Substitutions in a nanobody against a bacterial thioesterase family protein

The surface this nanobody covers on its target, a bacterial thioesterase family protein, is mostly helical, with acidic side chains set among hydrophobic ones and a few loop residues alongside. Every structure described here, and every gain or loss of affinity, is a computational estimate rather than a measurement.

Target sequence: MNRIEAIKNNPSIDVETVIELIDTLYDYHPVDFKNGEVSNAAGTNDITCKLFAFAKLNDFTQEQTLACFGHYYQDVLNTPDADDHQNIRNFMQHSWGGVSFSGTALTEK

Starting nanobody: EVQLVESGGGLVQAGGSLRLSCAASGSISNSFEMRWYRQAPGKQRELVASIFRNGRTNYVDSVKGRFTISRDNAENTLYLQMNSLKPEDTAVYYCWDLKGIETNTKYWGQGTQVTVSS

A model of the two together, with the target as the first chain:
Amino acid sequence: MNRIEAIKNNPSIDVETVIELIDTLYDYHPVDFKNGEVSNAAGTNDITCKLFAFAKLNDFTQEQTLACFGHYYQDVLNTPDADDHQNIRNFMQHSWGGVSFSGTALTEK
Amino acid sequence: EVQLVESGGGLVQAGGSLRLSCAASGSISNSFEMRWYRQAPGKQRELVASIFRNGRTNYVDSVKGRFTISRDNAENTLYLQMNSLKPEDTAVYYCWDLKGIETNTKYWGQGTQVTVSS
Repeated sequence: MNRIEAIKNNPSIDVETVIELIDTLYDYHPVDFKNGEVSNAAGTNDITCKLFAFAKLNDFTQEQTLACFGHYYQDVLNTPDADDHQNIRNFMQHSWGGVSFSGTALTEK
Repeated sequence: EVQLVESGGGLVQAGGSLRLSCAASGSISNSFEMRWYRQAPGKQRELVASIFRNGRTNYVDSVKGRFTISRDNAENTLYLQMNSLKPEDTAVYYCWDLKGIETNTKYWGQGTQVTVSS
């Protein structure tokens, strides 16, 4: 089982481990991306951009993708009335149907 | 606002060692990732090593086994131990700090010169 499949199947992974793998496997190119009601200009939210691009490239489900945010996702679940982490909150509601990229964020090394 | 100040650079003979320090003006315990970069004259700035909040590290292949990145959250300091230095390690070395994951709250140091003579 390769490391990507290990992440897909690990609902307790931390975000640092996912980003470390992404940076090992890919070259990152900042791009604009939309996620539900959130518009993310290139270079303004690189961690989320990497994570969504990686998850989309590797056919992660909504739940598998949310799990990659680790404790940040748990924080969102525990604070339903807060307005932080708008990319996580929007992805919970709109899933992949609300996500679009202006270009290719990740290319294989 | 966080200020990062590198120190420990200098002139050293090939095969020698240096330890770089990056002192942060504020807490680094919640920094998502910290990095050392370097830039040689006429070249683009390149990643040397990184360390995540959870302690995981990465190194560029040319420094693996020779350089060690570490962080001391109590001292708010990032370190780079550089052993078996080569002339091609000559560069200005920069500290880099990424706070949180929400936005690109990134901070750069001013750099410290490392010169390795043959």

Numbering runs sequentially along each chain and follows no antibody scheme. Each variant is made from, and compared with, the working design, meaning the best so far. Substitutions are always in the nanobody, whose three binding loops are CDR1, CDR2 and CDR3.

What does R35L do in CDR1? Predicted affinity falls sharply. The arginine forms a salt bridge with target D23, although it also lies near the positive target K50. Leucine removes the charge, and losing the bridge probably costs more than easing the repulsion saves.

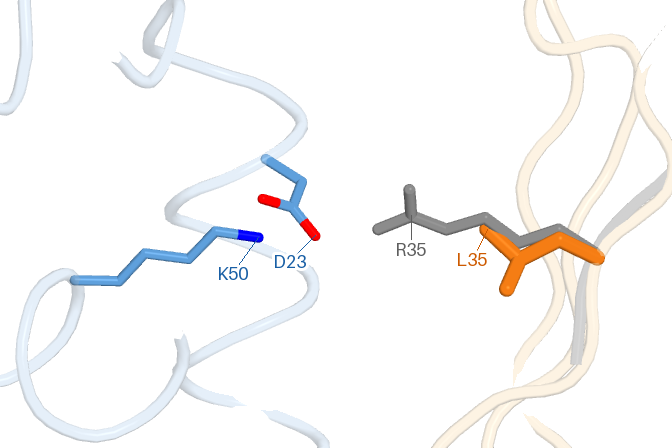
R35L overlaid on the earlier pose, with the old side chain gray, the new one orange, and target D23 and K50 blue. Throughout, dashed lines are the polar contacts of just the one model drawn; the description keeps to bonds found in a majority of the models.

How does L98I fare in CDR3? It lowers predicted affinity. Leucine rests against target I47, and the variant cannot be placed reliably. Isoleucine is the same size but branches closer to the backbone, so shape may matter here.

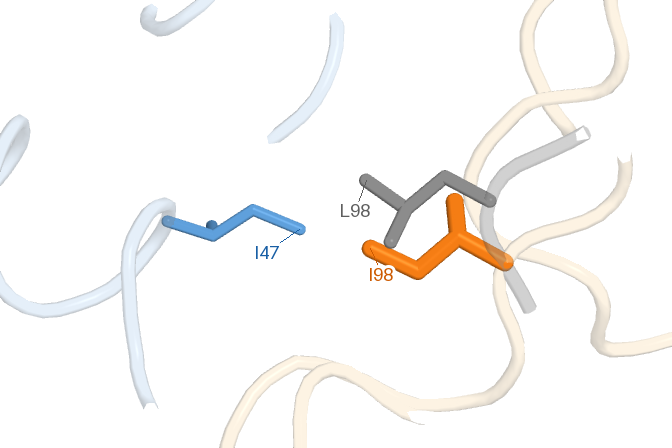
L98I beside target I47.

What happens when F52D and N54D in CDR2 accompany E102F in CDR3? Predicted affinity falls steeply. Binder F52 lies against target E16, I19 and E20, while binder N54 and E102 hydrogen-bond to target D14 and H85, respectively. Two new aspartates could be repelled by this acidic surface, but the three effects cannot be separated.

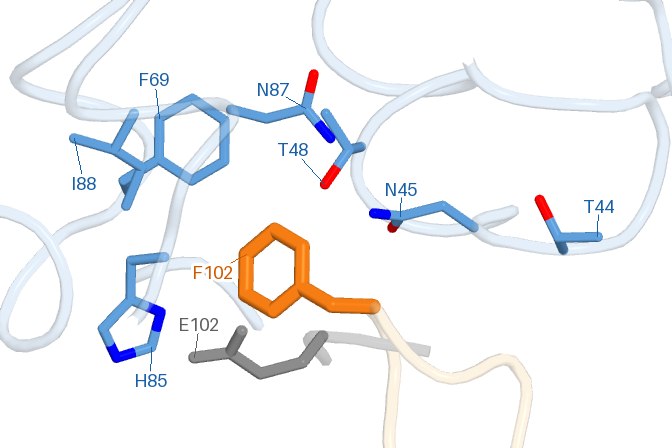
E102F overlaid on the earlier pose, among target residues including N45, F69 and H85.

And E102V alone? The fall in predicted affinity is large. Although close to the like-charged target D84, the glutamate touches target H85 and hydrogen-bonds to its side chain and backbone. Valine's side chain cannot form such bonds, which may explain the loss.

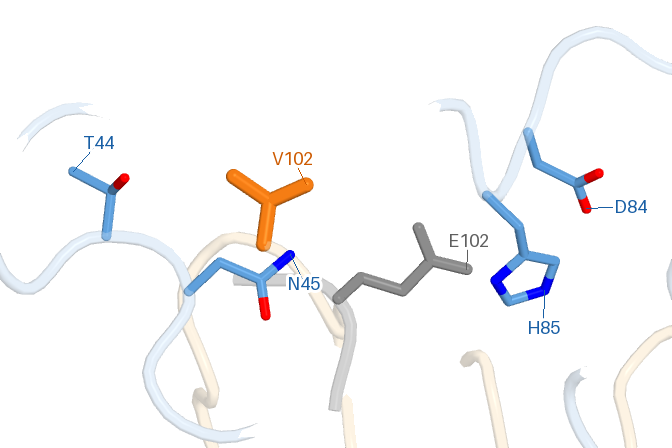
E102V with target T44, N45, D84 and H85.

What comes of combining R53K and R56Q in CDR2 with E102L? Predicted affinity drops a long way. The two arginines form salt bridges with target E16 and E20, respectively. Lysine keeps its position's charge, whereas glutamine does not, and leucine gives up the side-chain bonds to target H85. Any of these could contribute.

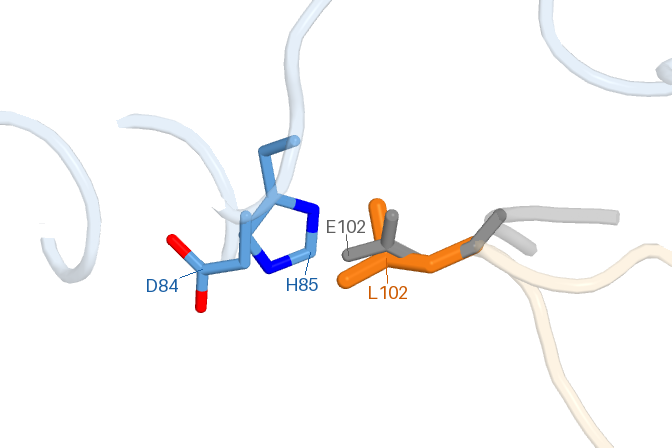
E102L overlaid on the earlier pose, near target D84 and H85.

How does CDR3 respond to N104L? Predicted affinity falls. The asparagine hydrogen-bonds to the backbone of target G43, T44 and D46, and to the D46 side chain. Leucine is similar in size but lacks the amide that probably supports much of this network.

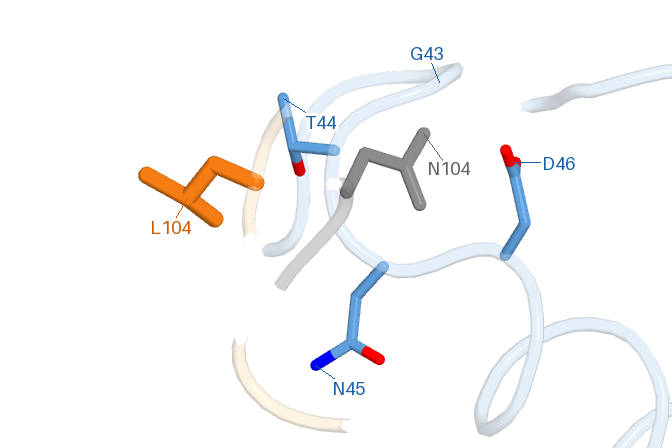
N104L overlaid on the earlier pose, beside target G43 to D46.

What about N104Y? This also lowers predicted affinity, and no dependable pose emerges. Tyrosine can hydrogen-bond, but its hydroxyl sits beyond a bulky ring, presumably too far out to replace the amide against the target loop.

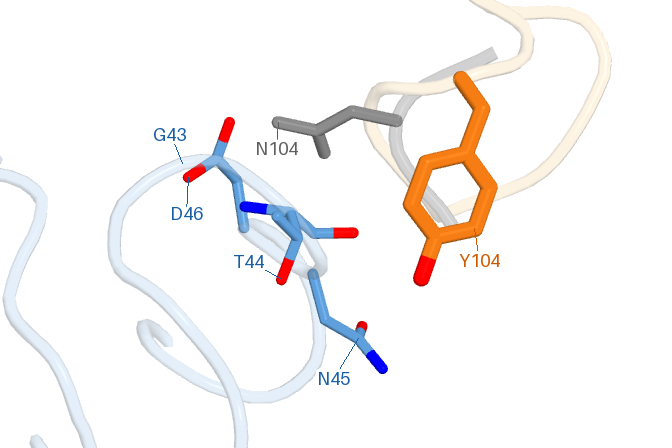
N104Y overlaid on the earlier pose, with target G43 to D46.

What is the effect of F52G? Predicted affinity goes down. Glycine removes the ring that covers target E16, I19 and E20, likely leaving a gap against the helix and making CDR2 more flexible.

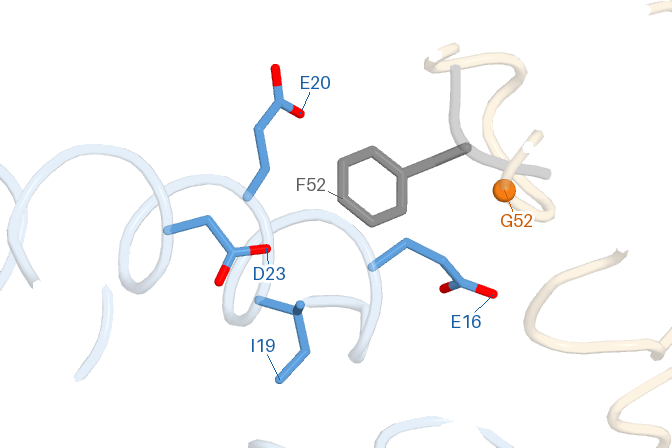
F52G facing target E16, I19, E20 and D23.

Where do R35E, F52I and R56M lead together? Predicted affinity probably falls, though this result is less certain. The variant removes the arginines paired with target D23 and E20, puts an acid near D23 and replaces an aromatic ring. No single cause is isolated, and the starting nanobody remains the working design.

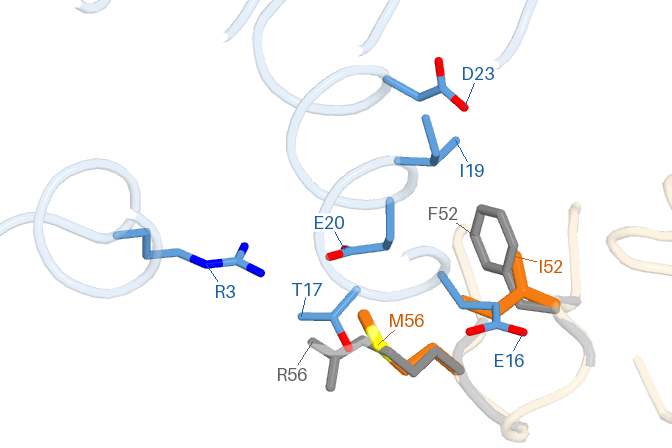
F52I and R56M overlaid on the earlier pose, near target residues including E16, T17, I19 and E20.

What does L98F do? Predicted affinity rises, and the substitution enters the working design. Phenylalanine meets target I47 as leucine does, and its broader ring may fill the space better. Elsewhere, binder N30 gains a backbone hydrogen bond to target Y72, and like-charge encounters with target D23 and K50 disappear, although binder F52 loses touch with target I19.

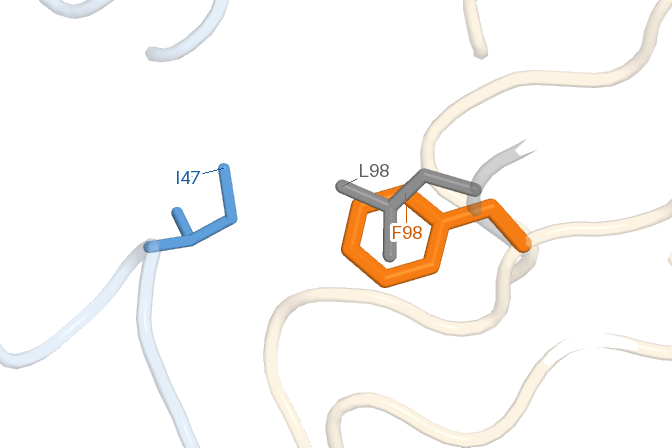
L98F beside target I47.

How does N104S compare with this working design? Its predicted affinity is lower. Serine keeps the hydrogen bonds to target G43, T44 and D46 but no longer nestles against N45 and D46. The asparagine therefore seems to contribute close fit as well as polarity.

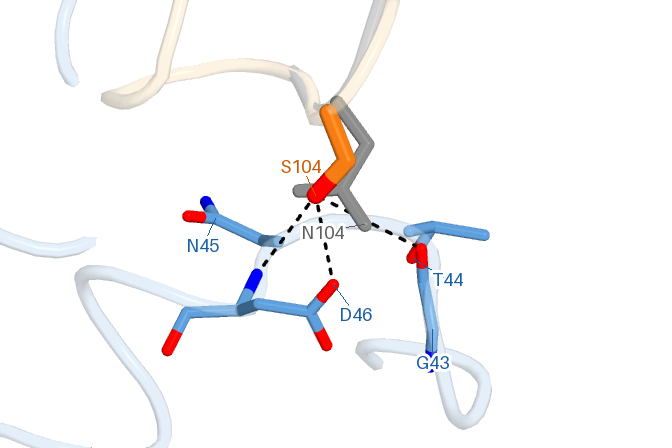
N104S with target G43, T44, N45 and D46.

What follows from N30F in CDR1? A rise in predicted affinity carries it into the working design. The backbone hydrogen bond and contact with target Y72 persist, and the ring also reaches target H71 and D75. This wider contact plausibly helps, as may a new hydrogen bond from binder N54 to target T17.

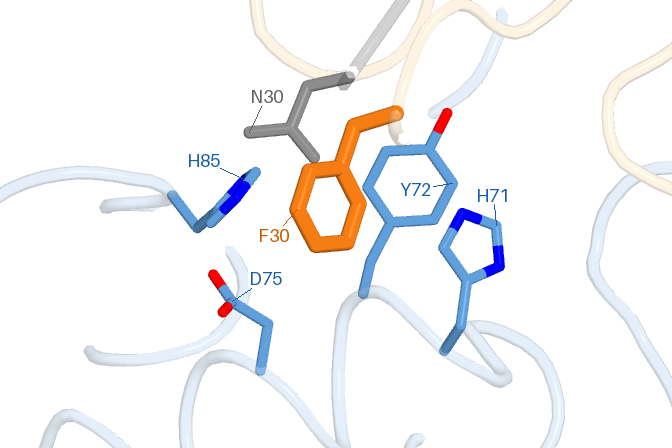
N30F with target H71, Y72, D75 and H85.

What does R56I do on its own? Predicted affinity falls heavily. In the working design, the arginine lies along target E20 and forms a salt bridge with it. Isoleucine offers no charge to pair with that acid, a likely reason for the drop.

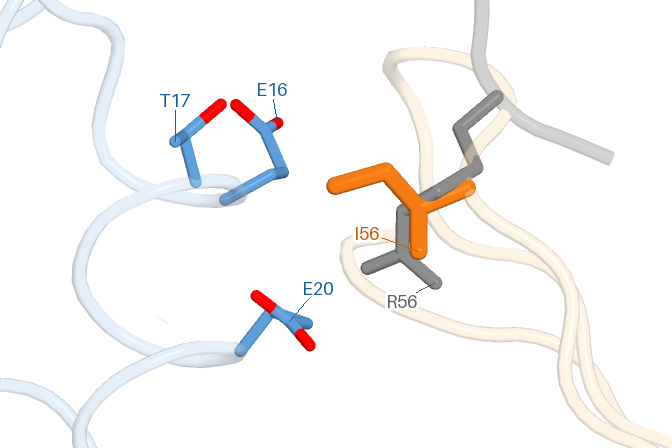
R56I near target E16, T17 and E20.

And the polar substitution R56N? Again predicted affinity falls sharply. Asparagine is shorter than arginine and neutral, which suggests that polarity alone cannot replace the bridge to target E20 in this setting.

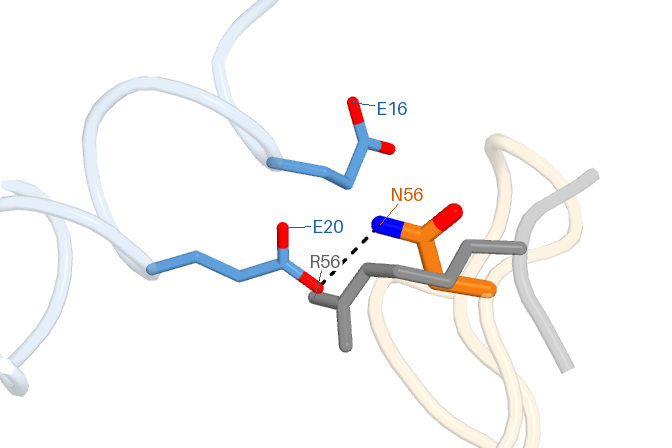
R56N near target E16 and E20.

What happens with F52Y and R56I in CDR2 plus G100S in CDR3? Predicted affinity rises, and all three join the working design. The nanobody shifts on the target. Binder Y52 keeps the contact with target E16, adds one with E20 and hydrogen-bonds to D23, while binder I56 lies against target T17 and E20. Binder G100 only grazes target N45 and I47, and its serine replacement makes no lasting contact.

In the new pose, binder R35 regains a salt bridge with target D23, but the like-charge encounters return and binder F30 loses its packing against target H71, Y72 and D75. The shift may explain why R56I is tolerated here despite its cost alone, though no single substitution can take the credit.

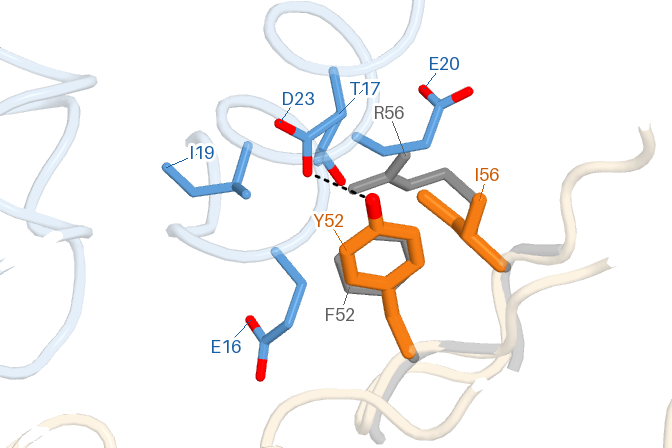
F52Y and R56I, with the old binder overlaid on the new pose, beside target E16, T17, I19, E20 and D23.

How does F32Y fare in CDR1? Predicted affinity falls steeply. The phenylalanine sits among target V15, E16, I19 and I47, a largely hydrophobic patch. An added hydroxyl may crowd this site or be buried without a partner.

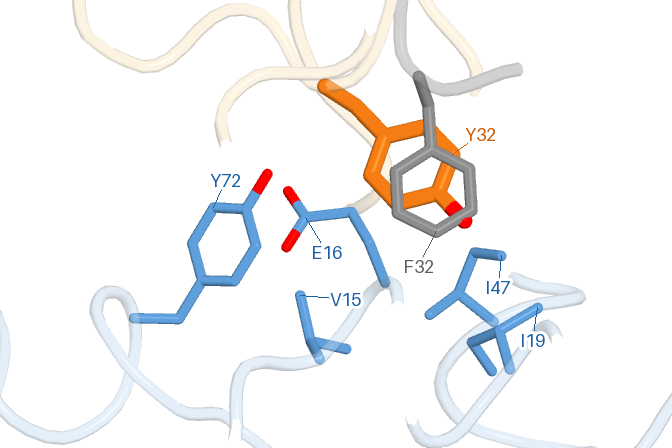
F32Y with target V15, E16, I19, I47 and Y72.

What about F32N? It too brings a large fall in predicted affinity. The variant's placement is uncertain, but a small polar amide would be a poor substitute for a ring covering target V15, I19 and I47.

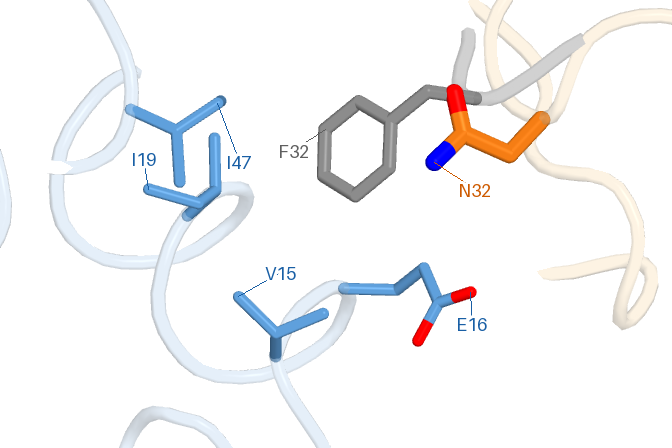
F32N overlaid on the earlier pose, with target V15, E16, I19 and I47.

What is the effect of N104T? Predicted affinity ends up far lower. The asparagine still bonds to target G43 and D46 and fits against T44 and D46. Threonine is shorter and branched near the backbone, so it may be unable to reproduce that arrangement.

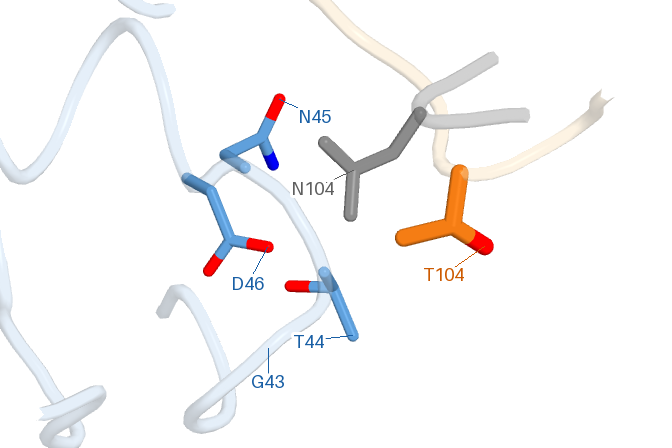
N104T beside target G43 to D46.

What does K106F do in CDR3? Predicted affinity falls greatly. The lysine forms a salt bridge with target D46, and an uncharged ring probably offers that acid little in exchange.

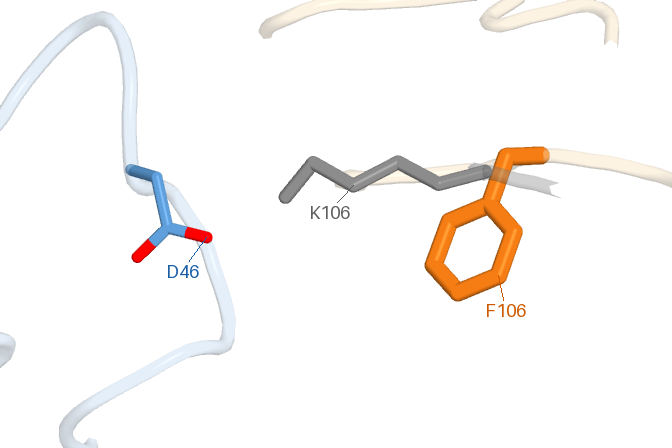
K106F beside target D46.

The best design overall carries N30F, F52Y, R56I, L98F and G100S. Its predicted affinity is far above that of the starting nanobody, and its interface is modelled with confidence.

Final nanobody: EVQLVESGGGLVQAGGSLRLSCAASGSISFSFEMRWYRQAPGKQRELVASIYRNGITNYVDSVKGRFTISRDNAENTLYLQMNSLKPEDTAVYYCWDFKSIETNTKYWGQGTQVTVSS

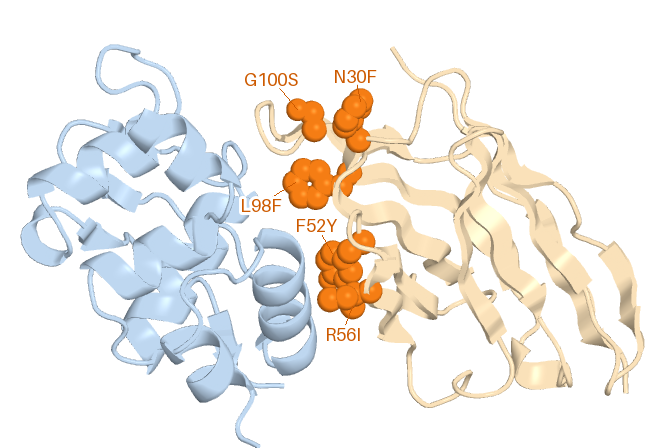
The final complex, with the target pale blue, the binder pale orange and side chains that differ from the start as orange spheres.

For this target, the predictions favor aromatic contact with the hydrophobic patch, surrounded by polar and positive partners for the acids. Phenylalanine is preferred at binder position 32, against target V15, I19 and I47, and at 98, against I47. Binder R35, R53 and K106 pair with target D23, E16 and D46, respectively, and asparagine at 104 suits target G43 to D46 better than any replacement tried.

Other preferences depend on the pose. Position 52 favors an aromatic ring, and position 56 favors arginine unless isoleucine arrives with Y52 and S100. Phenylalanine at 30 helps when introduced, although its packing is later lost. Glutamate is favored at 102, where it finally bonds to target Y72. The predictions argue against polar groups at 32, hydrophobic replacements at 102 or 104, and removing a salt bridge without supplying new contacts in its place.